Tuning an antibody against the RusA endonuclease

The surface this antibody covered on the crossover junction endodeoxyribonuclease RusA ran from a strand near the N-terminus, across a helix rich in glutamate and glutamine, and into the loop that follows it. It was a largely polar patch, with leucines and isoleucines set among the charged and amide side chains. All structures and effects described here came from computation, and none was measured in an experiment.

The target sequence: MKTYRIKLSWPPSNNRYWRHSRGSHYISDWGKRYRKEVIELIQQQQLDIKITPRIRITIHAAPPDNRKRDLDNLPKAVFDALTSAGFWLDDGQIDDMRVKRYQAIKGGMLLLVVTETCGSLPMITALLEAI

The starting antibody Fv: VH: EVQLVQSGAEVKKPGSSVKVSCKASGGTDVTYLISWVRQAPGQGLEWMGAININNGKANYAQKFQGRVTITADESTSTAYMELSSLRSEDTAVYYCARTDFPPADQVYWGQGTLVTVSS VL: NFMLTQPHSVSESPGKTVTISCTRSSGSISRYYWQWYQQRPGSAPTTVIYEGTKRPSGVPDRFSGSIDSSSNSASLTISGLKTEDEADYYCQSYDTSLRESIFGGGTKLTVL

Here is the predicted structure of the unmutated complex.
């Protein structure tokens, strides 16, 4: 099982990453800047390899300060940037996702642990039997 | 601590090939890049190419495209650089260098391998 | 397509401060691309600055790195110069278009 460990900068908030017009979303200048940074990092590490397997991802998030932040605001920007960088084909490959909060660190930081999986999905009814 | 140990010095004839190895030890089980850099006597550092040890993807400096092949064996943590069609101008010390991801805290250098091409 | 330009040599007295520049001829600058290496005669290079501004463990805090995006350059600053700092210094950067890394030509530091 192949595992990738990727360090990224803290992204802009969803409200700053995306703009709204006529009920649609498009990327802002802040989002474009973040996307470009991620493209450069992935390319420099020679990780623009468009992996195709199903994946599990954990986002280890150390925020830039102690301001209140919802963890579920992180995945959309991060996944857009990784898709644009060509690390994977599509974030639809993700079967299992976790986001974990850590102590604040100056500037913020994300550590991504991405694992290729065999792609076998369990039946949800098996979980019901275990309860 | 990460350590890079390279294969020993070699003396080669023009037109032949050389293959230098670089074994990484220490550090954590992380993704890393191995770069190959050479230095001719009295000259500066020259980047030749690099490989991601975990996926085997290699990139080469345009100057060396077609003459250099960089490979890796992830199971032994060893990278290889092979330079073909050797000329006297290829006489140099060849270094490997390792960059980890993450944490990317520094570049680690091997001890260097002297390759002498004598006619 | 880009070049990294360093001064060929610099010199300064013990206890003083020296700054070695590294200017990229084209393309944008990012902190992730910049490394600085020290090389003493007969030895392999060692890292003194990575990610433009960070010091590895064991490198004295009198070594510092900086980036100036407006001039597309990076700098290595050594304060409190010691005779042991006499060495060649190389910067390194990366070209996303060519997928190549490149070194500056090197700077010989003499401590008089």
């Amino acid at each position: 099982m192949k595992t990738y460990r990727i360090k990224l900068s803290w992204p802009p908030s969803n409200n700053r990453y995306w703009r709204h017009s006529r009920g649609s979303h498009y990327i802002s200048d802040w989002g474009k800047r973040y996307r470009k940074e991620v493209i450069e990092l992935i390319q420099q590490q020679q990780l623009d390899i468009k992996i195709t397997p199903r994946i599990r991802i954990t986002i280890h998030a150390a925020p830039p300060d102690n301001r209140k932040r919802d963890l579920d605001n992180l995945p959309k920007a991060v996944f857009d940037a990784l898709t644009s960088a060509g690390f994977w084909l599509d974030d639809g490959q993700i079967d299992d996702m976790r986001v974990k909060r850590y102590q604040a660190i100056k500037g913020g930081m994300l550590l991504l642990v991405v694992t290729e999986t065999c792609g076998s999905l369990p039946m949800i009814t098996a979980l019901l039997e275990a309860i | 601590e990460v350590q890079l140990v390279q294969s020993g010095a070699e003396v080669k004839k023009p037109g032949s090939s050389v293959k230098v190895s670089c074994k990484a030890s220490g550090g954590t089980d992380v993704t890393y890049l191995i770069s190959w850099v050479r230095q001719a006597p009295g000259q500066g550092l020259e980047w030749m190419g690099a490989i991601n040890i975990n996926n085997g993807k290699a990139n080469y400096a345009q100057k060396f495209q077609g003459r250099v092949t960089i490979t890796a064996d992830e199971s032994t943590s060893t990278a290889y650089m092979e330079l073909s069609s050797l000329r006297s101008e290829d006489t140099a010390v060849y270094y490997c260098a390792r960059t980890d991801f993450p944490p990317a805290d520094q570049v680690y250098w091997g001890q260097g391998t002297l390759v002498t091409v004598s006619s | 397509n880009f070049m990294l330009t360093q001064p060929h040599s610099v010199s300064e007295s013990p206890g003083k401060t020296v700054t070695i520049s590294c200017t990229r001829s084209s393309g944008s600058i990012s902190r992730y691309y910049w490394q600085w290496y020290q090389q003493r005669p007969g030895s392999a290079p060692t890292t003194v600055i990575y990610e433009g501004t960070k010091r590895p463990s064991g490198v004295p805090d009198r070594f510092s790195g900086s980036i100036d995006s407006s001039s597309n350059s990076a700098s290595l600053t050594i304060s409190g110069l010691k005779t042991e700092d006499e060495a060649d210094y190389y910067c390194q950067s990366y070209d996303t278009s060519l997928r190549e890394s490149i070194f500056g030509g090197g700077t010989k530091l003499t401590v008089l």

Antibody residues are labelled heavy or light and numbered sequentially along each chain. Each round mutated the working design, meaning the best one so far, and was judged against it.

Round 1 paired heavy N52→Q in CDR-H2 with light Y94→F in CDR-L3, and predicted binding improved. The asparagine had hydrogen-bonded to the backbone of target Q45, whereas the longer glutamine lay against target L47. Without its hydroxyl, the light-chain ring kept its contact with target Q44 and added Q43. Some hydrogen bonds elsewhere disappeared, but heavy F101 gained contact with the target's strand. Either mutation could have been responsible, and both entered the working design.

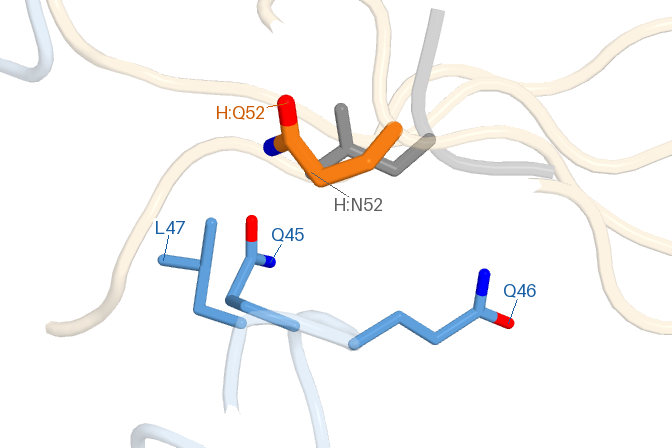
Heavy N52→Q, with the old side chain in gray, the new one in orange, and target Q45, Q46 and L47 in blue. The close-ups each come from a single predicted structure, whose polar contacts are dashed; the text follows the consensus of the predictions, so the two can differ.

Round 2 tried light Y32→K in CDR-L1, and computed binding went down. The tyrosine had rested against target E37; the lysine formed a salt bridge with it and a hydrogen bond to target S9. However, light S30 lost its hydrogen bond to target E40. The new polar contacts may not have repaid that loss and the removal of the ring, and the tyrosine stayed.

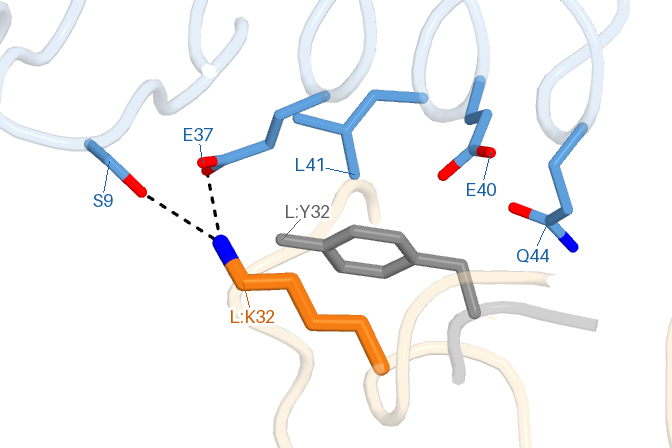
Light Y32→K beside target S9, E37, E40, L41 and Q44.

In round 3, heavy L33→F in CDR-H1 and light R99→P in CDR-L3 made predicted binding far weaker. The leucine had sat against target Q45 and Q46, and the arginine had formed a salt bridge with target D48. The variant could not be placed reliably on the target, so its contacts were unknown. Crowding by the ring, loss of the charge and a loop constrained by proline were all possible causes. Neither mutation was kept.

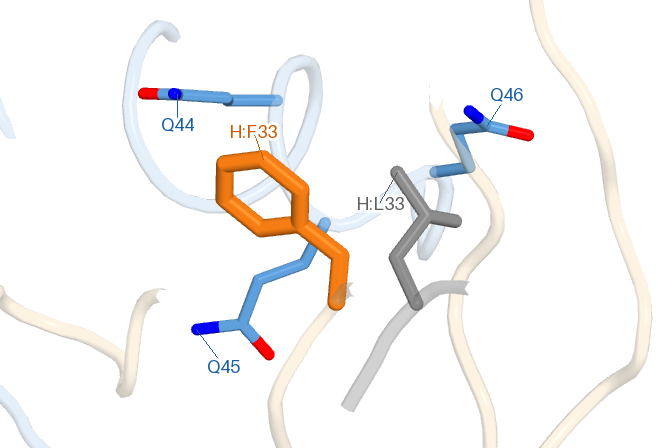
Heavy L33→F with target Q44, Q45 and Q46.

Round 4 combined heavy L33→Q with heavy F101→E in CDR-H3. The pair underperformed badly in silico and was dropped. The phenylalanine had touched a largely hydrophobic group of target residues, including I6, L41, I42 and L47, where a carboxylate would probably be costly to bury. With no dependable model of the complex, though, that cost could not be separated from the loss of the leucine.

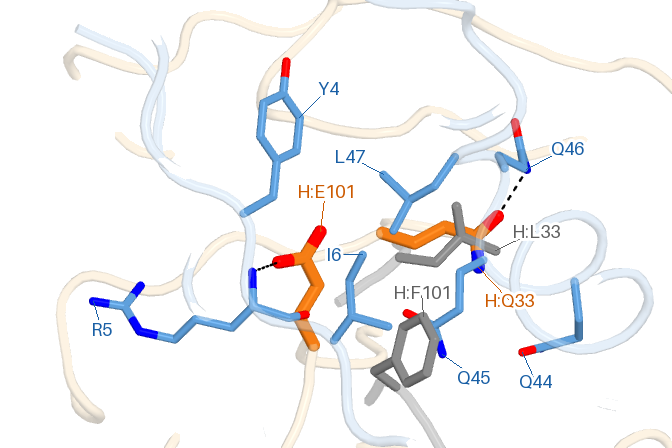
Heavy F101→E and L33→Q near target Y4 to I6 and Q44 to L47.

With heavy F101→M and light R99→Y in round 5, predicted binding was reduced. Methionine preserved much of the ring's packing but did not reach target K7 or L47. Tyrosine lay against target D48 and hydrogen-bonded to it, replacing the salt bridge with a neutral interaction. Either change could have loosened the interface, and both were discarded.

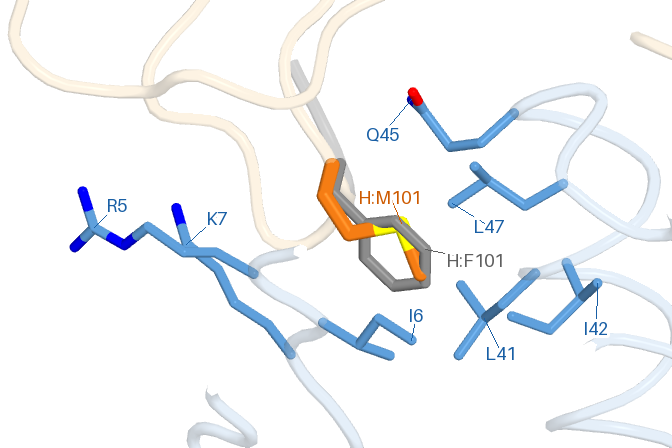
Heavy F101→M among target I6, K7, L41, I42, Q45 and L47.

Round 6 made a single CDR-H3 mutation, heavy P102→V, which outperformed the working design in silico. The proline had contacted L41 and Q45 on the target's helix, while the valine settled against R5, I6 and L111 on its strands. Light E51 also gained a salt bridge with target K7, although heavy F101 lost touch with target K7 and L47. A branched hydrophobic side chain on a freer backbone probably suited the strand surface, and the valine was carried forward.

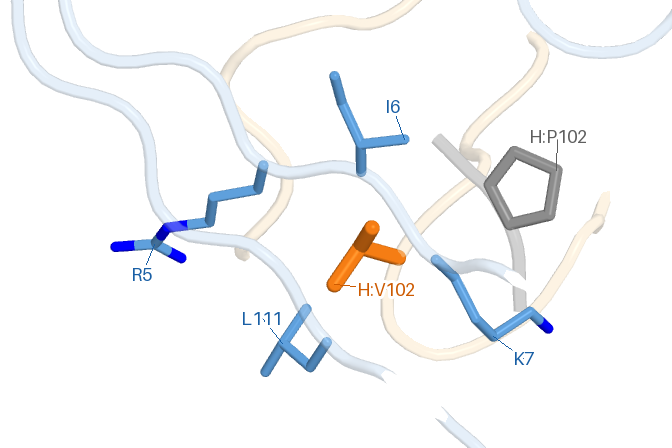
Heavy P102→V, with the old binder laid onto the new pose, beside target R5, I6, K7 and L111.

Heavy I51→Y, the CDR-H2 mutation of round 7, was expected to hurt binding. The isoleucine had only grazed target Q46, and the tyrosine found no consistent partner. Despite gains elsewhere, the backbones of heavy A50 and K57 lost their hydrogen bonds to target Q46, suggesting that the bulky ring disturbed the loop around that glutamine. The isoleucine was retained.

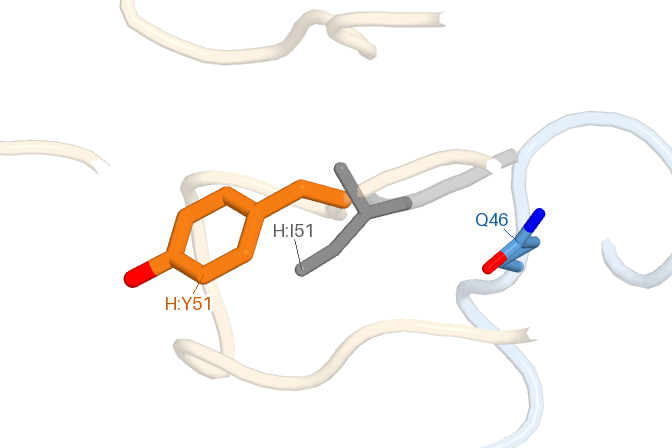
Heavy I51→Y and target Q46.

Round 8 introduced heavy F101→Y and light R31→F, leaving predicted binding essentially unchanged. Heavy F101 by then lay against target Q44 and Q45, and tyrosine kept only the Q45 contact. In CDR-L1, the arginine had brushed target R33, K36 and E40, whereas phenylalanine packed against K36. A small loss and a small gain may have cancelled, and the working design stood.

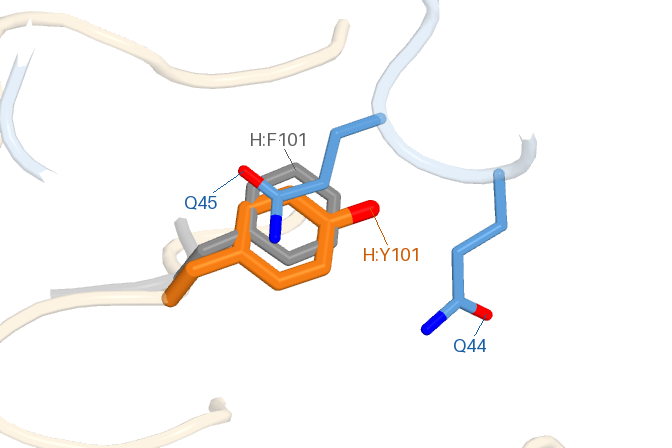
Heavy F101→Y next to target Q44 and Q45.

In round 9, heavy L33→R and heavy D105→E sent computed binding sharply down, and both were rejected. The CDR-H3 aspartate had been marginal to the interface, near target K7 and Q44, while the leucine had packed against target Q45 and Q46. No trustworthy bound arrangement emerged. Every pair that replaced heavy L33 had now ended this way, which pointed to a need for a compact hydrophobic residue there, although it was never changed alone.

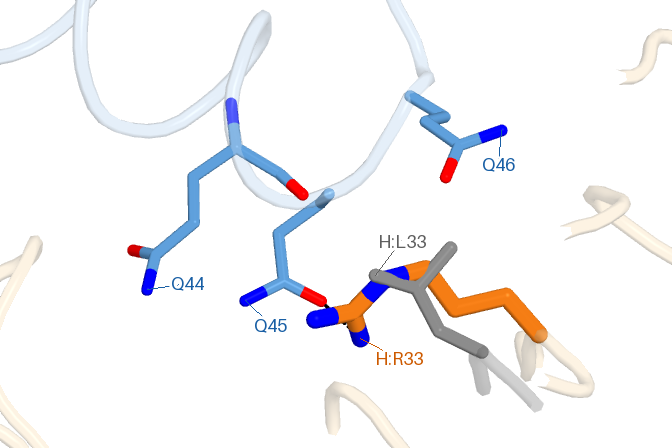
Heavy L33→R with target Q44, Q45 and Q46.

Round 10 brought heavy T31→Q in CDR-H1 and light T96→S in CDR-L3, and predicted binding was stronger. The glutamine kept the threonine's hydrogen bond to the backbone of target R5 but gave up packing with Y4. The serine stayed against target E40 and added a hydrogen bond to Q43, while light Y33 gained contacts with target E40 and L41. A closer fit along the helix may have outweighed the losses on the strand. Both mutations were adopted.

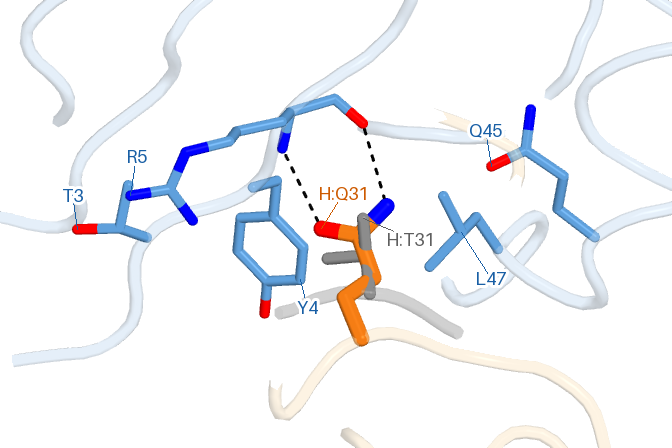
Heavy T31→Q near target T3, Y4, R5, Q45 and L47.

Round 11 changed neighbours in CDR-L1, light Y32→K and Y33→L, and computed binding went up. Light Y32 had lain against target S9 and E37; the lysine hydrogen-bonded to S9 and leaned on L41. The leucine lost the other tyrosine's hydrogen bonds to the helix backbone but still covered target E40, L41 and Q44. Light I29 and S30 gained helix contacts too. Since the lysine alone had underperformed in round 2, its effect may have depended on a smaller neighbour or the intervening mutations, or the leucine may have supplied the whole gain. Both joined the working design.

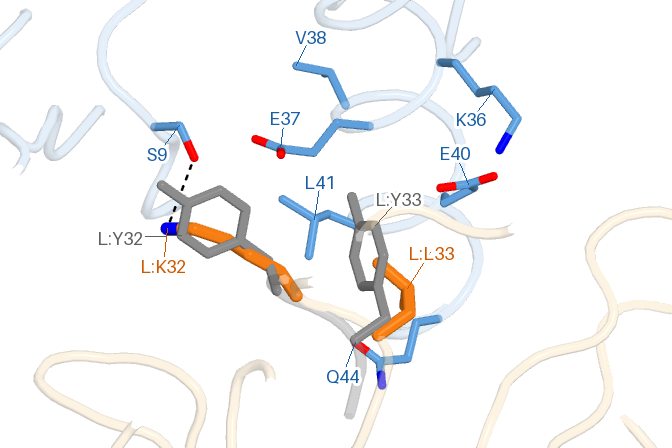
Light Y33→L and Y32→K with target S9, E37, E40, L41 and Q44.

Light F94→S and S96→N followed in round 12, and predicted binding was greatly reduced. The phenylalanine had covered target Q43 and Q44, and light S96 had hydrogen-bonded to Q43. Neither replacement held a stable contact, so CDR-L3 appeared to lose much of its hold on the helix. The pair was set aside.

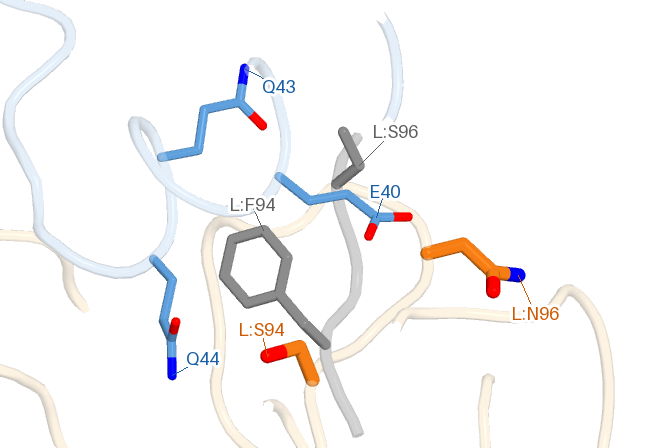
Light F94→S and S96→N beside target E40, Q43 and Q44.

Round 13 tested heavy Q31→Y with heavy A58→Y, which underperformed by a wide margin in silico. Heavy Y31 packed against target Y4 and L47 but lacked the glutamine's hydrogen bond to the R5 backbone. Heavy position 58 only skimmed target Q46 before and after. In CDR-H2, heavy N54 lost its hydrogen bonds to target K2 and T3, and heavy A50 its bond to target Q46. The added bulk plausibly displaced that loop, and neither tyrosine was kept.

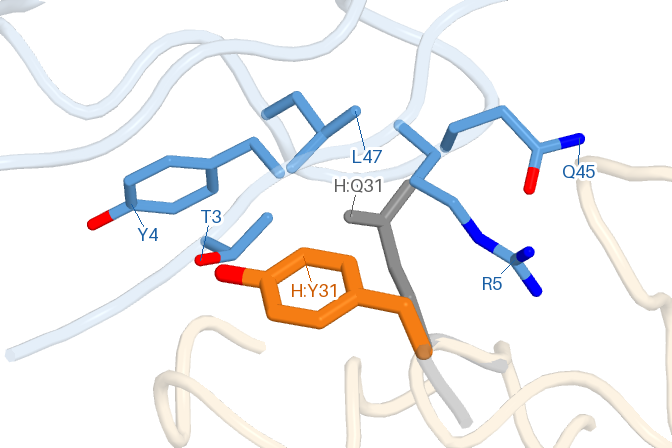
Heavy Q31→Y near target T3, Y4, R5, Q45 and L47.

For heavy Q31→W and light L33→H in round 14, predicted binding was much weaker. Tryptophan traded the bond to the target's R5 backbone for one to the T3 backbone and lay against Y4 and L47. Histidine kept the leucine's contacts with target E40 and L41 and hydrogen-bonded to Q44. Heavy N54 again lost its bonds to target K2 and T3, hinting that a large ring at heavy position 31 interfered with CDR-H2. The working design stayed as it was.

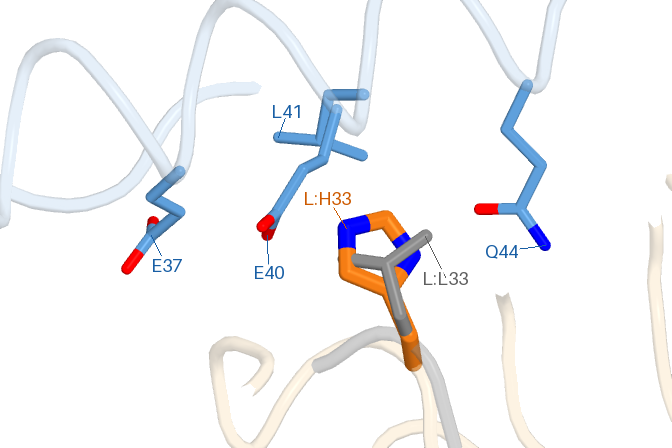
Light L33→H with target E37, E40, L41 and Q44.

Round 15 combined light L33→F with light S96→M, a pairing expected to hurt binding. Phenylalanine touched the same target residues as leucine, while methionine exchanged the hydrogen bond to target Q43 for packing against I39 and E40. Light S30 also lost its contact with target E37 and a hydrogen bond to E40. Extra hydrophobic bulk seemed a poor substitute for these polar contacts, and the pair was dropped.

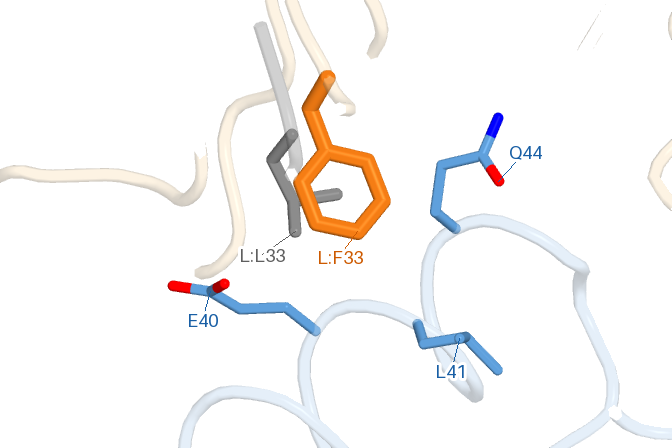
Light L33→F against target E40, L41 and Q44.

The best design was therefore the one from round 11, which far outperformed the start in silico and had a confidently modelled interface. It carried heavy T31→Q, N52→Q and P102→V, along with light Y32→K, Y33→L, Y94→F and T96→S.

Its sequence: VH: EVQLVQSGAEVKKPGSSVKVSCKASGGTDVQYLISWVRQAPGQGLEWMGAIQINNGKANYAQKFQGRVTITADESTSTAYMELSSLRSEDTAVYYCARTDFVPADQVYWGQGTLVTVSS VL: NFMLTQPHSVSESPGKTVTISCTRSSGSISRKLWQWYQQRPGSAPTTVIYEGTKRPSGVPDRFSGSIDSSSNSASLTISGLKTEDEADYYCQSFDSSLRESIFGGGTKLTVL

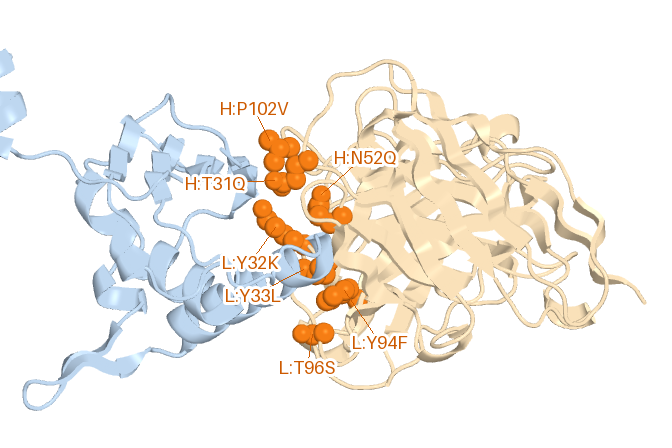
The whole final complex, with the target in pale blue, the binder in pale orange and the side chains that differ from the start as orange spheres.

Along the target's strands, the predictions favored hydrogen bonds from heavy Q31 and N54, a small branched hydrophobe at heavy 102, and acidic light E51 opposite target K7. Of the adopted mutations, only the valine showed its benefit in isolation. Around target Q45 and Q46, they favored leucine at heavy 33, an aromatic ring at heavy 101, and a CDR-H2 loop offering hydrogen bonds from its backbone and from heavy Q52 and N55.

On the helix, the preferred light chain had an aromatic ring at 94, serines at 30 and 96, and lysine at 32 together with leucine at 33, while light R99 paired with target D48 just beyond. The predictions argued against large rings at heavy 31 and 51, replacing heavy L33, putting a charge at heavy 101, and removing light F94 or R99, though most of that evidence came from paired mutations. Added bulk generally fared poorly when it cost existing hydrogen bonds.